# Fitting a nanobody to the toxin ParE1/3/4

How can one binder satisfy a surface that is part greasy and part charged? This site on the bacterial toxin ParE1/3/4 sets a strand beside helices, with hydrophobic side chains lying among acids, bases and amides. Covering the greasy parts is usually favorable, but polar groups buried along with them need partners to replace the water they lose.

Target sequence: MIDKYKITIPSVVKQDIEEIILYYQKDRNDYARQVYDRLVFRIQTLETFPEKGRIVPELQKNNIIGIREVVESYWRIIYRIENDSVIILAVIDGRRNLDDILIRKLKRKFA

Starting nanobody: QVQLQESGGGLVQSGGSLRLSCAASRNNSKIDFLGWYRQAPGNQRELVASISSLGNIRYVDSVKGRFTISRDIAENTVYLQMNSLNPEDTAVYYCKGLALSRDVWNFYWGKGTQVTVSS

The predicted pose of the binder on its target:
């Protein structure tokens, strides 16, 4: 009865995660390990009920619909649902990101 | 195509030990092993032990002190050493990984290996 979605993480998005981890490894190695685990686990949860993520507010204001997010601490995991798949579009720092940075990351070519 | 394969299951008496292995079908696969899960008949699959690519290790309470997860980076293999087994550990054991295929990463399950612990 539980719907399962295939999660696809493009290599550019995997690189987003790796850049976050590298930033923390310089001074906070234990925290960097926890951050990686938390992000991957949070993405994994989108295999079920991916509609639980809210519509991204700044994209909604710009009439870009259907892009959702879930939050892990202050990181935003940006994704869309396509049929029975979830495509991860970006992982960004919600404290420091500007709308143009988010839009630029969404323009990246996938697969 | 990425495939994960478990091995090392079998029948063992209570108090015994088994060592499970999980490897990717190709040694050159880029994979982050996530850990081991198990599923007993009639139950949902549950986490047993996790390991991250950065080395963070966690165990569920029911296996702490008895099970040890480890990784051989050179052989691209993750292991689960299971000691002091009891009948409640009887299940199909699965490994899970996040693996690169054609410029995208996806989650993959292994095929499973049966562990049966007799009283």
């Amino acid at each position: 009865m539980i719907d399962k979605y295939k999660i696809t993480i493009p290599s550019v998005v995997k690189q987003d995660i790796e850049e976050i981890i590298l930033y923390y490894q310089k001074d906070r190695n234990d925290y960097a390990r926890q951050v990686y685990d938390r992000l991957v686990f949070r993405i994994q949860t989108l295999e079920t009920f991916p509609e639980k993520g809210r519509i991204v507010p700044e994209l909604q204001k710009n009439n870009i619909i259907g892009i959702r997010e879930v939050v892990e601490s202050y990181w935003r995991i940006i994704y869309r649902i396509e049929n029975d798949s979830v495509i991860i579009l970006a992982v960004i720092d919600g404290r420091r990101n500007l709308d143009d940075i988010l839009i630029r990351k969404l323009k990246r070519k996938f697969a | 195509q990425v495939q994960l394969q478990e091995s090392g299951g079998g029948l063992v008496q209570s108090g015994g030990s088994l060592r499970l292995s999980c490897a990717a079908s190709r040694n050159n696969s880029k994979i982050d092993f996530l850990g081991w899960y198990r599923q007993a008949p009639g139950n949902q699959r549950e986490l047993v032990a996790s390991i991250s690519s950065l080395g963070n290790i966690r165990y569920v309470d029911s296996v702490k002190g008895r099970f040890t997860i480890s990784r051989d980076i050179a052989e691209n293999t993750v292991y689960l050493q299971m000691n002091s087994l009891n009948p409640e550990d009887t299940a199909v054991y699965y490994c899970k990984g996040l693996a690169l295929s054609r410029d995208v990463w996806n989650f993959y399950w292994g095929k499973g290996t049966q562990v049966t612990v007799s009283s």

All structures and outcomes here are computed rather than measured. Residues are numbered sequentially along each chain, not by an antibody scheme.

At the start, the nanobody's CDR3 loop runs along the target's strand and reaches a helix, while CDR1 and CDR2 meet helical residues. Each variant is made from, and compared with, the parent sequence, meaning the best design so far. Mutations are always in the binder.

## Leu98→Asp and Phe107→Tyr

What happens when two hydrophobic CDR3 residues become more polar?

Prediction: The pair is expected to hurt badly. In the parent, Leu98 rests on target Ile9, and Phe107 nestles among target Ile7, Val40, Ile43 and Gln44. The variant has no reliable binding position. Burying a charge or hydroxyl here may be costly, though neither mutation can be blamed alone.

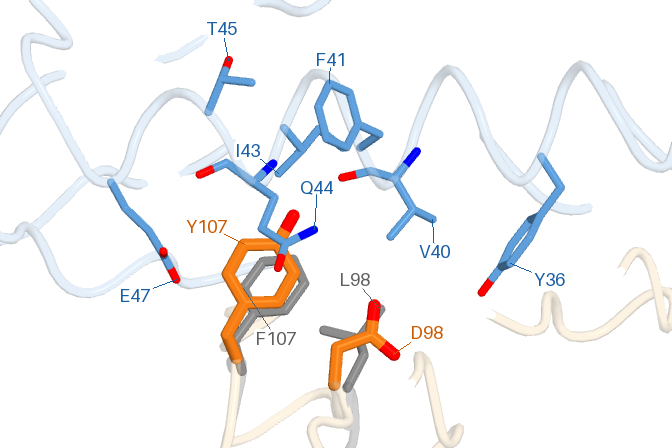
Leu98→Asp and Phe107→Tyr laid onto the parent's pose near target Val40, Ile43 and Gln44, with old side chains gray, new ones orange and target residues blue. Throughout, dashed lines are the polar contacts of just the one model drawn; some don't hold up in repeat predictions, and the text doesn't count them.

## Leu54→Pro and Asn106→His

How do a proline in CDR2 and a histidine in CDR3 fare?

Prediction: Together they are expected to help, and both enter the parent sequence. Pro54 keeps leucine's contacts with target Arg33 and Tyr36 and adds a backbone hydrogen bond to Arg33. His106 preserves asparagine's bond to the target's Ile7 backbone, trading a hydrogen bond with Thr8 for packing against Lys6 and Thr8. Binder Tyr37 also gains a hydrogen bond to target Gln44. Either ring might supply a snugger fit.

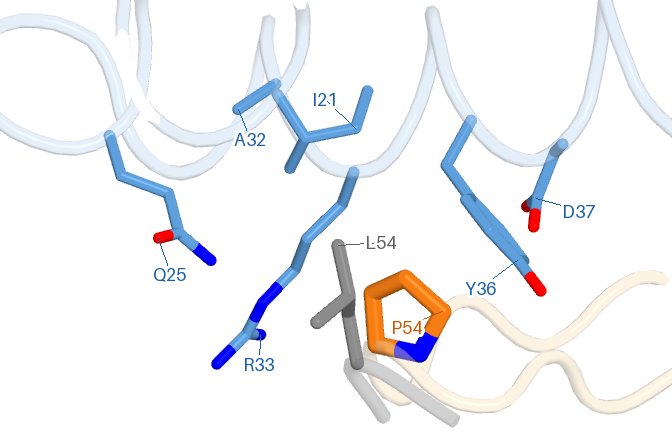
Leu54→Pro beside target Arg33 and Tyr36.

## Val104→Ser

What does a smaller, polar residue do at this CDR3 position?

Prediction: Serine is expected to hurt. Valine lies against target Thr8 and Pro10, which serine only grazes, suggesting that it offers too little carbon surface. Farther off, binder Asp32 loses its salt bridge to target Lys14, and binder Arg71 approaches the like-charged target Arg33.

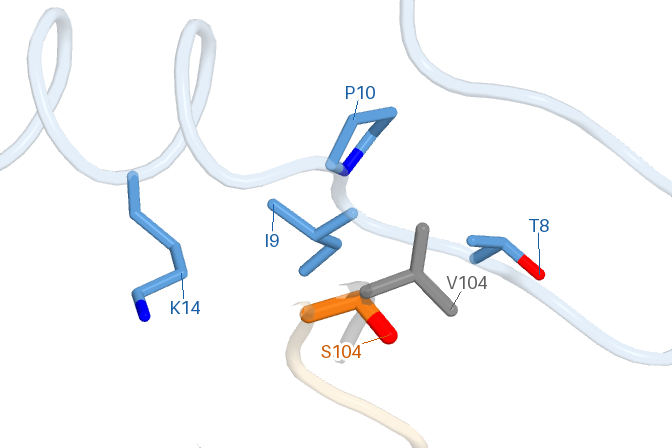
Val104→Ser next to target Thr8 and Pro10.

## His106→Trp and Phe107→Thr

What if one CDR3 residue grows while its neighbor shrinks?

Prediction: This is expected to hurt severely. The parent's His106 lies along target Lys6, Ile7 and Thr8, and its Phe107 spans strand and helix, but the variant cannot be placed with confidence. Threonine may leave a hollow, tryptophan may crowd the strand, or both.

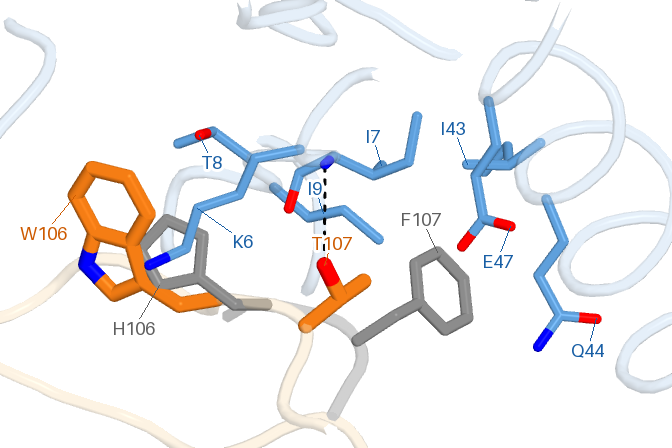
His106→Trp and Phe107→Thr with target Lys6, Ile7, Thr8 and Ile43.

## Lys96→Leu and Trp105→Thr

How does CDR3 respond to exchanging a charge and a large ring?

Prediction: The mutations are expected to hurt greatly, leaving no dependable pose. Leucine cannot reproduce Lys96's hydrogen bond to target Gln44 or its salt bridge to Glu47. Threonine could in principle keep Trp105's backbone bond to target Ile9, but offers less surface to Ile9 and Lys14. Their separate costs are unknown.

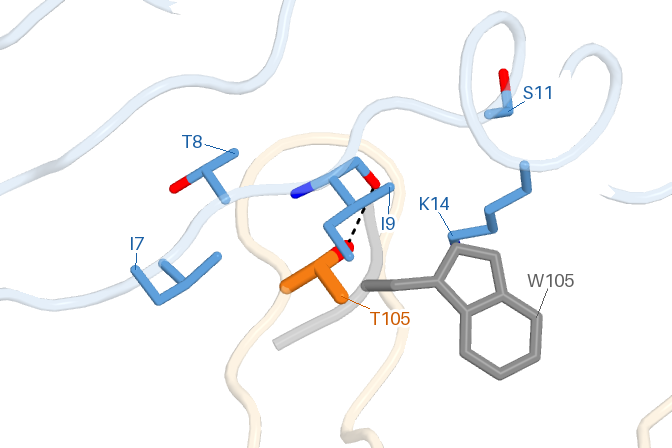
Trp105→Thr near target Ile9 and Lys14.

## Asp103→Phe

Does an aromatic ring suit this acidic CDR3 position?

Prediction: Phenylalanine is expected to hurt badly. Asp103 hydrogen-bonds to target Ser11 through both backbone and side chain, whereas the variant finds no convincing placement. A small polar residue may be needed to hold the loop against the target here.

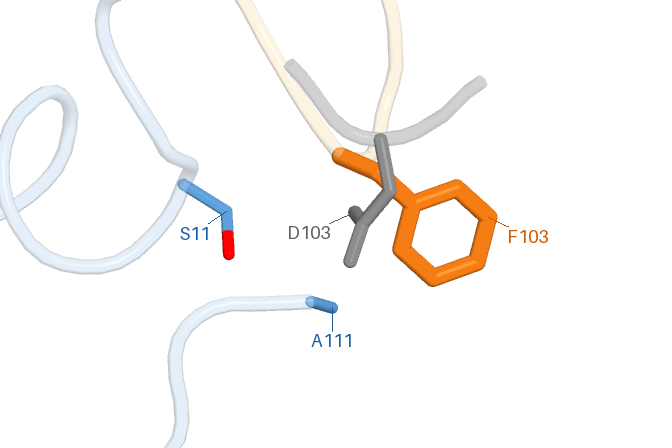
Asp103→Phe beside target Ser11.

## Leu98→Tyr

What about tyrosine in place of CDR3's Leu98?

Prediction: This mutation is expected to hurt a great deal. Leucine touches target Ile9, and with tyrosine no trustworthy complex emerges. The longer, rigid side chain and its hydroxyl probably fit poorly between strand and helix.

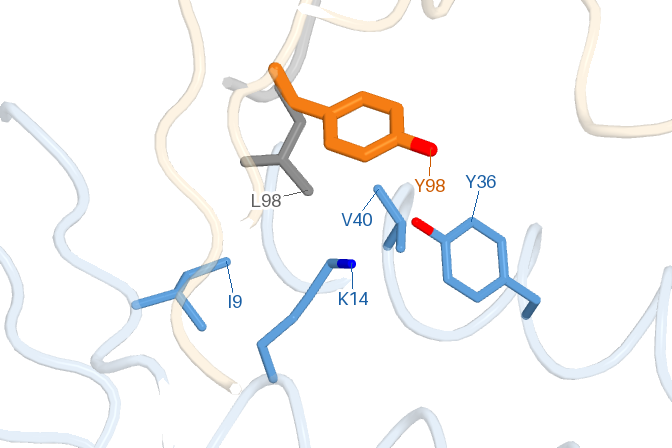
Leu98→Tyr laid onto the parent's pose among target Ile9, Lys14, Tyr36 and Val40.

## Asp32→Glu and Val104→Glu

What comes of placing glutamates in CDR1 and CDR3?

Prediction: The pair is expected to help, and the variant becomes the parent sequence. Glu32 retains aspartate's salt bridge to target Lys14 and hydrogen bond to Tyr36, though it nears the negative Glu18. Glu104 keeps valine's packing against target Thr8 but not Pro10. These contacts do not explain the gain.

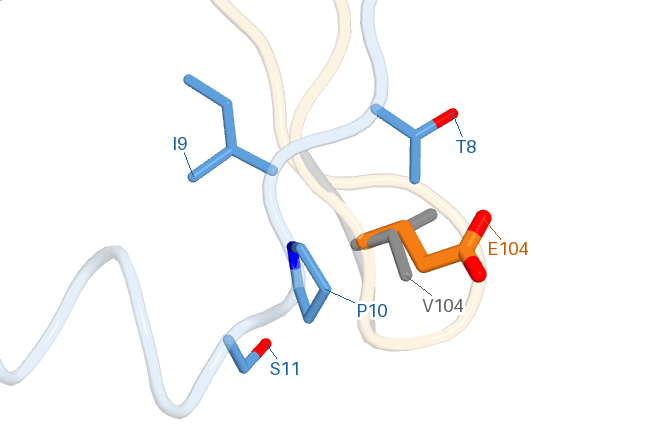
Val104→Glu alongside target Thr8 and Pro10.

## Lys96→His and Glu104→Ile

Can histidine and isoleucine stand in for two CDR3 charges?

Prediction: They are expected to hurt heavily. In the parent, Lys96 reaches target Gln44 and Glu47, and Glu104 leans on target Thr8; the variant's placement is uncertain. Isoleucine resembles the earlier valine, so suspicion falls on the shorter, mostly neutral histidine, although it is not tested alone.

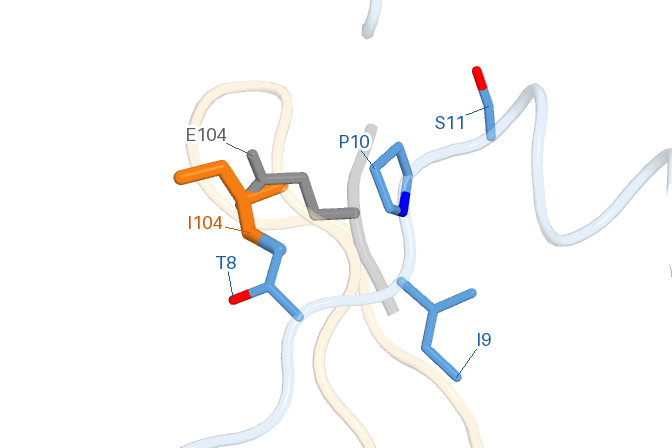
Glu104→Ile near target Thr8 and Pro10.

## Phe33→Trp

What does a larger aromatic residue do in CDR1?

Prediction: Tryptophan is expected to help, and it joins the parent sequence. Phe33 has no steady contact, whereas Trp33 covers target Val40, Phe41 and Gln44, apparently because its double ring reaches the helix. Binder Leu47 also gains packing against target Phe41. The gain comes despite binder Ser52 losing its hydrogen bond to target Asp37 and binder Phe107 leaving target Ile43.

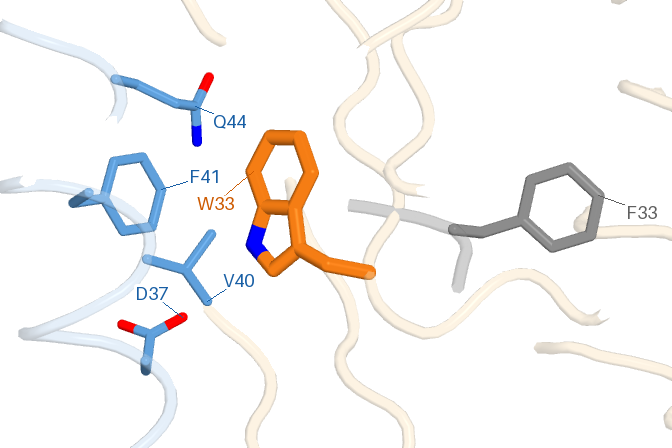
Phe33→Trp with target Val40, Phe41 and Gln44, the old binder laid onto the new pose.

## Ser50→Leu and Arg58→Ala

How does a more hydrophobic CDR2 perform?

Prediction: This combination is expected to hurt severely. Leu50 presses on target Phe41, which serine only brushes, but Ala58 gives up arginine's salt bridge to target Asp37 and its packing against Phe41. Binder Trp33 also loses its helix contacts, perhaps displaced by the leucine.

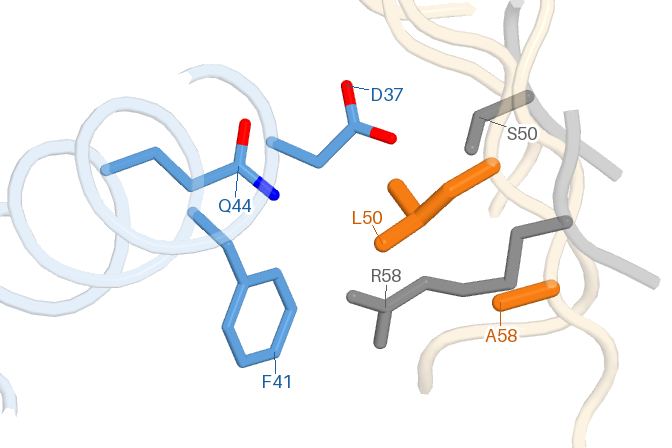
Ser50→Leu and Arg58→Ala facing target Asp37, Phe41 and Gln44.

## Glu32→Asp and Ser52→Asn

What follows from shortening the CDR1 acid and adding an amide to CDR2?

Prediction: Little change is expected, and the parent sequence stays. Asp32 keeps the salt bridge to target Lys14 but loses the hydrogen bond to Tyr36. Asn52 touches target Tyr36 as serine does and adds a bond to the Arg33 backbone. Loss and gain may cancel.

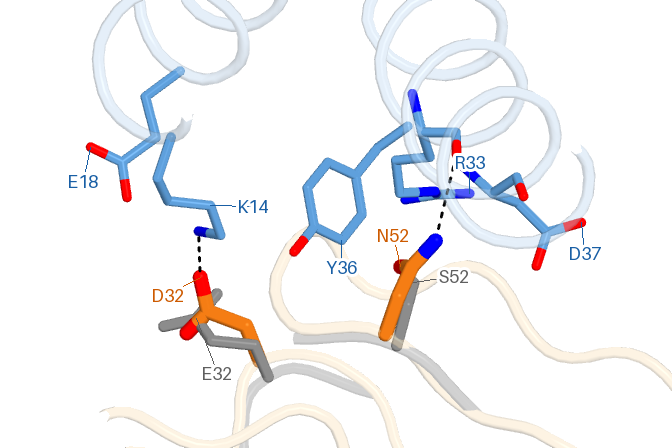
Glu32→Asp and Ser52→Asn with target Lys14, Arg33 and Tyr36.

## Asp103→Asn and Phe107→Arg

What if CDR3 becomes more positive?

Prediction: The shift is expected to hurt greatly, with no credible pose. Asparagine could in principle preserve Asp103's backbone bonds to target Ser11. Arginine, however, would put a charge where Phe107 meets target Ile7 and Val40. That seems the likelier problem, but the pair cannot settle it.

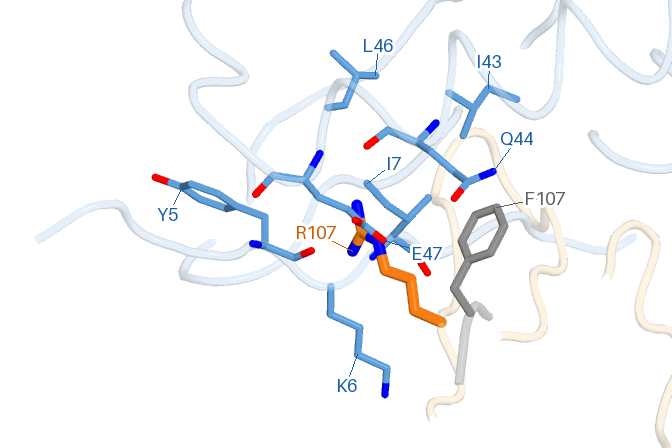
Phe107→Arg laid onto the parent's pose near target Ile7, Ile43, Gln44 and Glu47.

## Arg58→Tyr

Can tyrosine take over from CDR2's arginine?

Prediction: The swap is expected to hurt. Arg58 pairs with target Asp37 and lies against Phe41, while Tyr58 makes no lasting contact. Binder Ser52 regains its bond to Asp37, evidently without compensating. Arginine probably suits this spot because it serves both an acid and an aromatic ring.

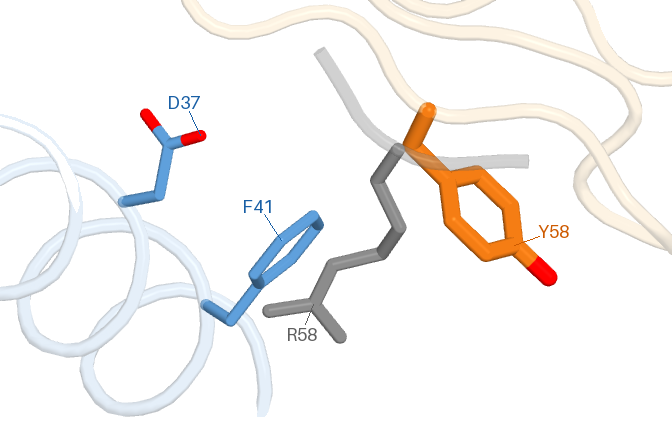
Arg58→Tyr opposite target Asp37 and Phe41.

## Ser50→Thr and Asn56→Gly

How does CDR2 take one added methyl group and one deleted side chain?

Prediction: The result is expected to be about the same, so neither mutation is kept. Ser50's faint contacts disappear with threonine, and Gly56 gives up asparagine's packing against target Arg33 and Asp37, along with its hydrogen bond to Asp37. Binder Ser52 and Pro54 recover hydrogen bonds to those residues, which may offset the loss.

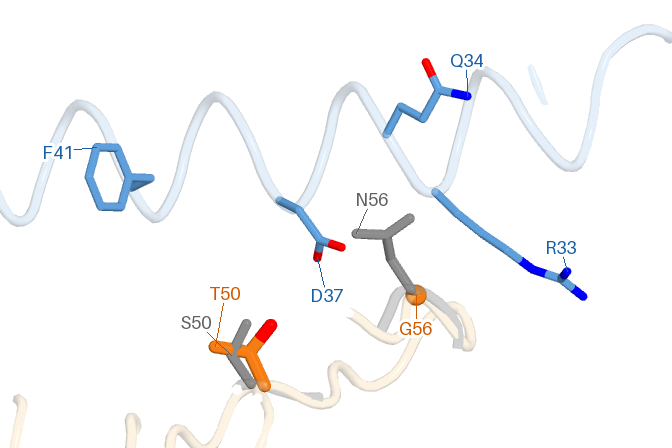
Ser50→Thr and Asn56→Gly near target Arg33, Asp37 and Phe41.

## Asn56→Ser and Leu98→Phe

What is the effect of a smaller residue in CDR2 and a larger one in CDR3?

Prediction: Together they are expected to hurt. Ser56 keeps the hydrogen bond to target Asp37 but loses asparagine's packing. Phe98 presses against target Ile9 and Lys14, where the parent's leucine now only skims the surface, and binder Glu32 stops packing against Lys14. The ring may crowd its neighbors, though either mutation could contribute.

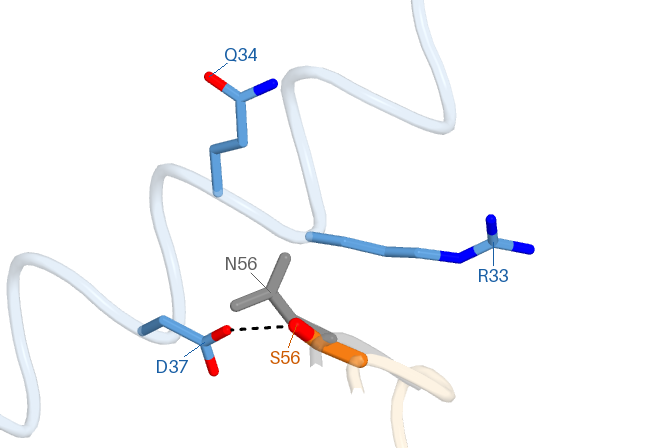
Asn56→Ser beside target Arg33, Gln34 and Asp37.

## Glu32→Asp and His106→Asp

How do aspartates fare in CDR1 and CDR3?

Prediction: These mutations are expected to hurt. Asp106 gains a salt bridge to target Lys6 but loses histidine's packing and its bond to the Ile7 backbone. Asp32 makes only glancing contact with glutamate's partners, target Lys14 and Tyr36, and binder Asp103 loses a bond to target Ser11. The new charge pair seems insufficient to repay these losses.

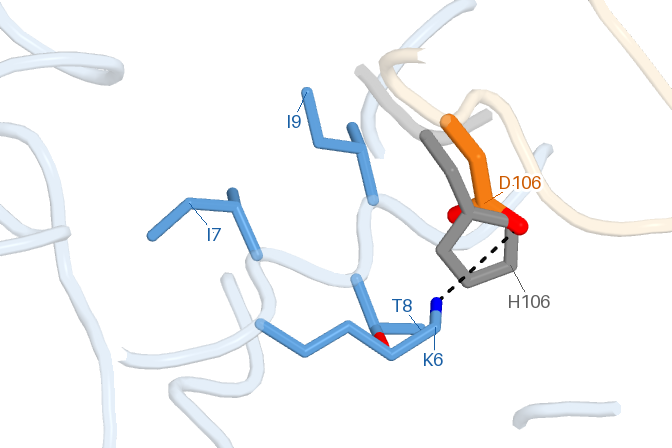
His106→Asp along target Lys6, Ile7 and Thr8.

## Trp105→Leu

Does this CDR3 position need its aromatic ring?

Prediction: Leucine is expected to make little difference, and the parent sequence keeps tryptophan. Both make the backbone bond to target Ile9 and rest against Ile9 and Lys14, so a medium hydrophobic side chain appears sufficient. Binder Glu32 loses its contacts with target Lys14 and Tyr36, while binder Leu98 gains packing against target Val40.

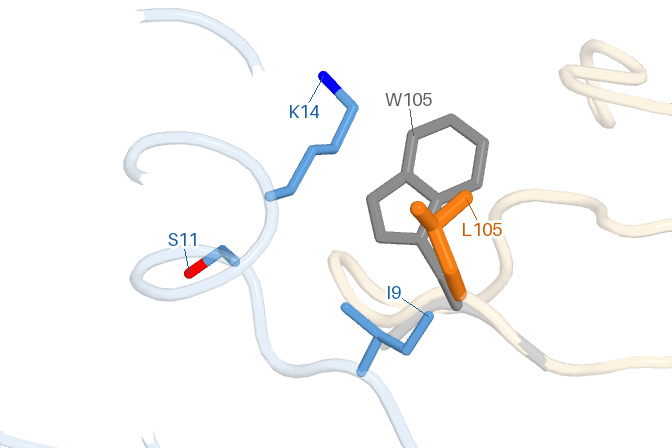
Trp105→Leu with target Ile9, Ser11 and Lys14.

## Ser50→Asn and Leu98→Ile

What do an amide in CDR2 and a leucine isomer in CDR3 bring?

Prediction: They are expected to hurt badly, and no reliable complex results. In the parent, Ser50 only brushes target Asp37 and Phe41, and Leu98 grazes target Ile9, Tyr36 and Val40. Such light contacts do not explain so large an effect.

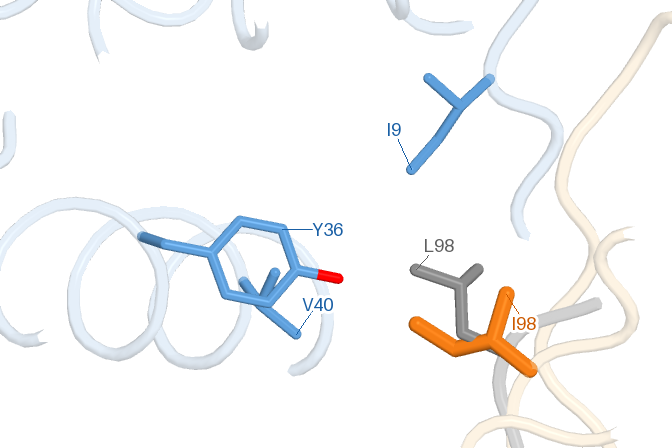
Leu98→Ile among target Ile9, Tyr36 and Val40.

## The resulting design

The best design overall carries Asp32→Glu, Phe33→Trp, Leu54→Pro, Val104→Glu and Asn106→His. It is predicted to be far better than the starting nanobody, with a confidently modelled interface.

Final sequence: QVQLQESGGGLVQSGGSLRLSCAASRNNSKIEWLGWYRQAPGNQRELVASISSPGNIRYVDSVKGRFTISRDIAENTVYLQMNSLNPEDTAVYYCKGLALSRDEWHFYWGKGTQVTVSS

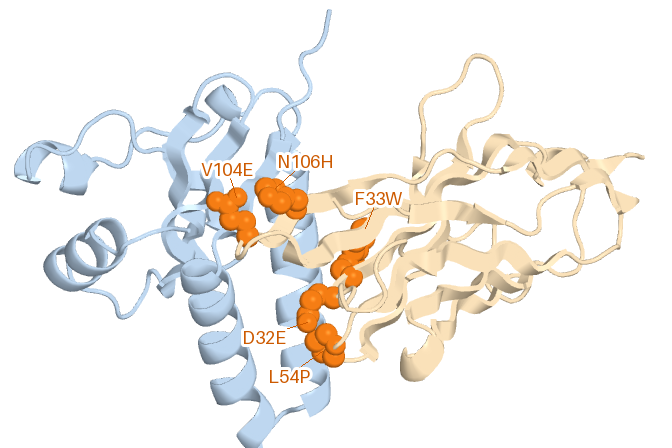
The whole final complex, with the target pale blue, the binder pale orange and side chains that differ from the start as orange spheres.

## What this target wants

Along the target's strand, the predictions favor a CDR3 that hydrogen-bonds to backbone: binder Asp103 to target Ser11, Trp105 to Ile9, and His106 to Ile7. They favor a small polar residue at binder position 103, valine or glutamate over serine at 104, and a sizeable hydrophobic one at 105, where leucine also serves.

On the helix, they favor aromatic packing flanked by matched charges. Binder Trp33 and Phe107 cover the patch around target Val40 and Gln44, while binder Arg58 and Lys96 pair with target Asp37 and Glu47, respectively. Binder Pro54 rests against target Arg33 and Tyr36, and binder positions 32, 52 and 56 show some latitude.

The predictions argue against phenylalanine at binder position 103, tyrosine at 98 and removing Arg58. Every variant that replaces binder Lys96, Leu98 or Phe107, or puts leucine or asparagine at 50, also fares worse, although nearly all of those carry a second mutation. Even a lightly touching residue such as Leu98 is best not treated as spare room.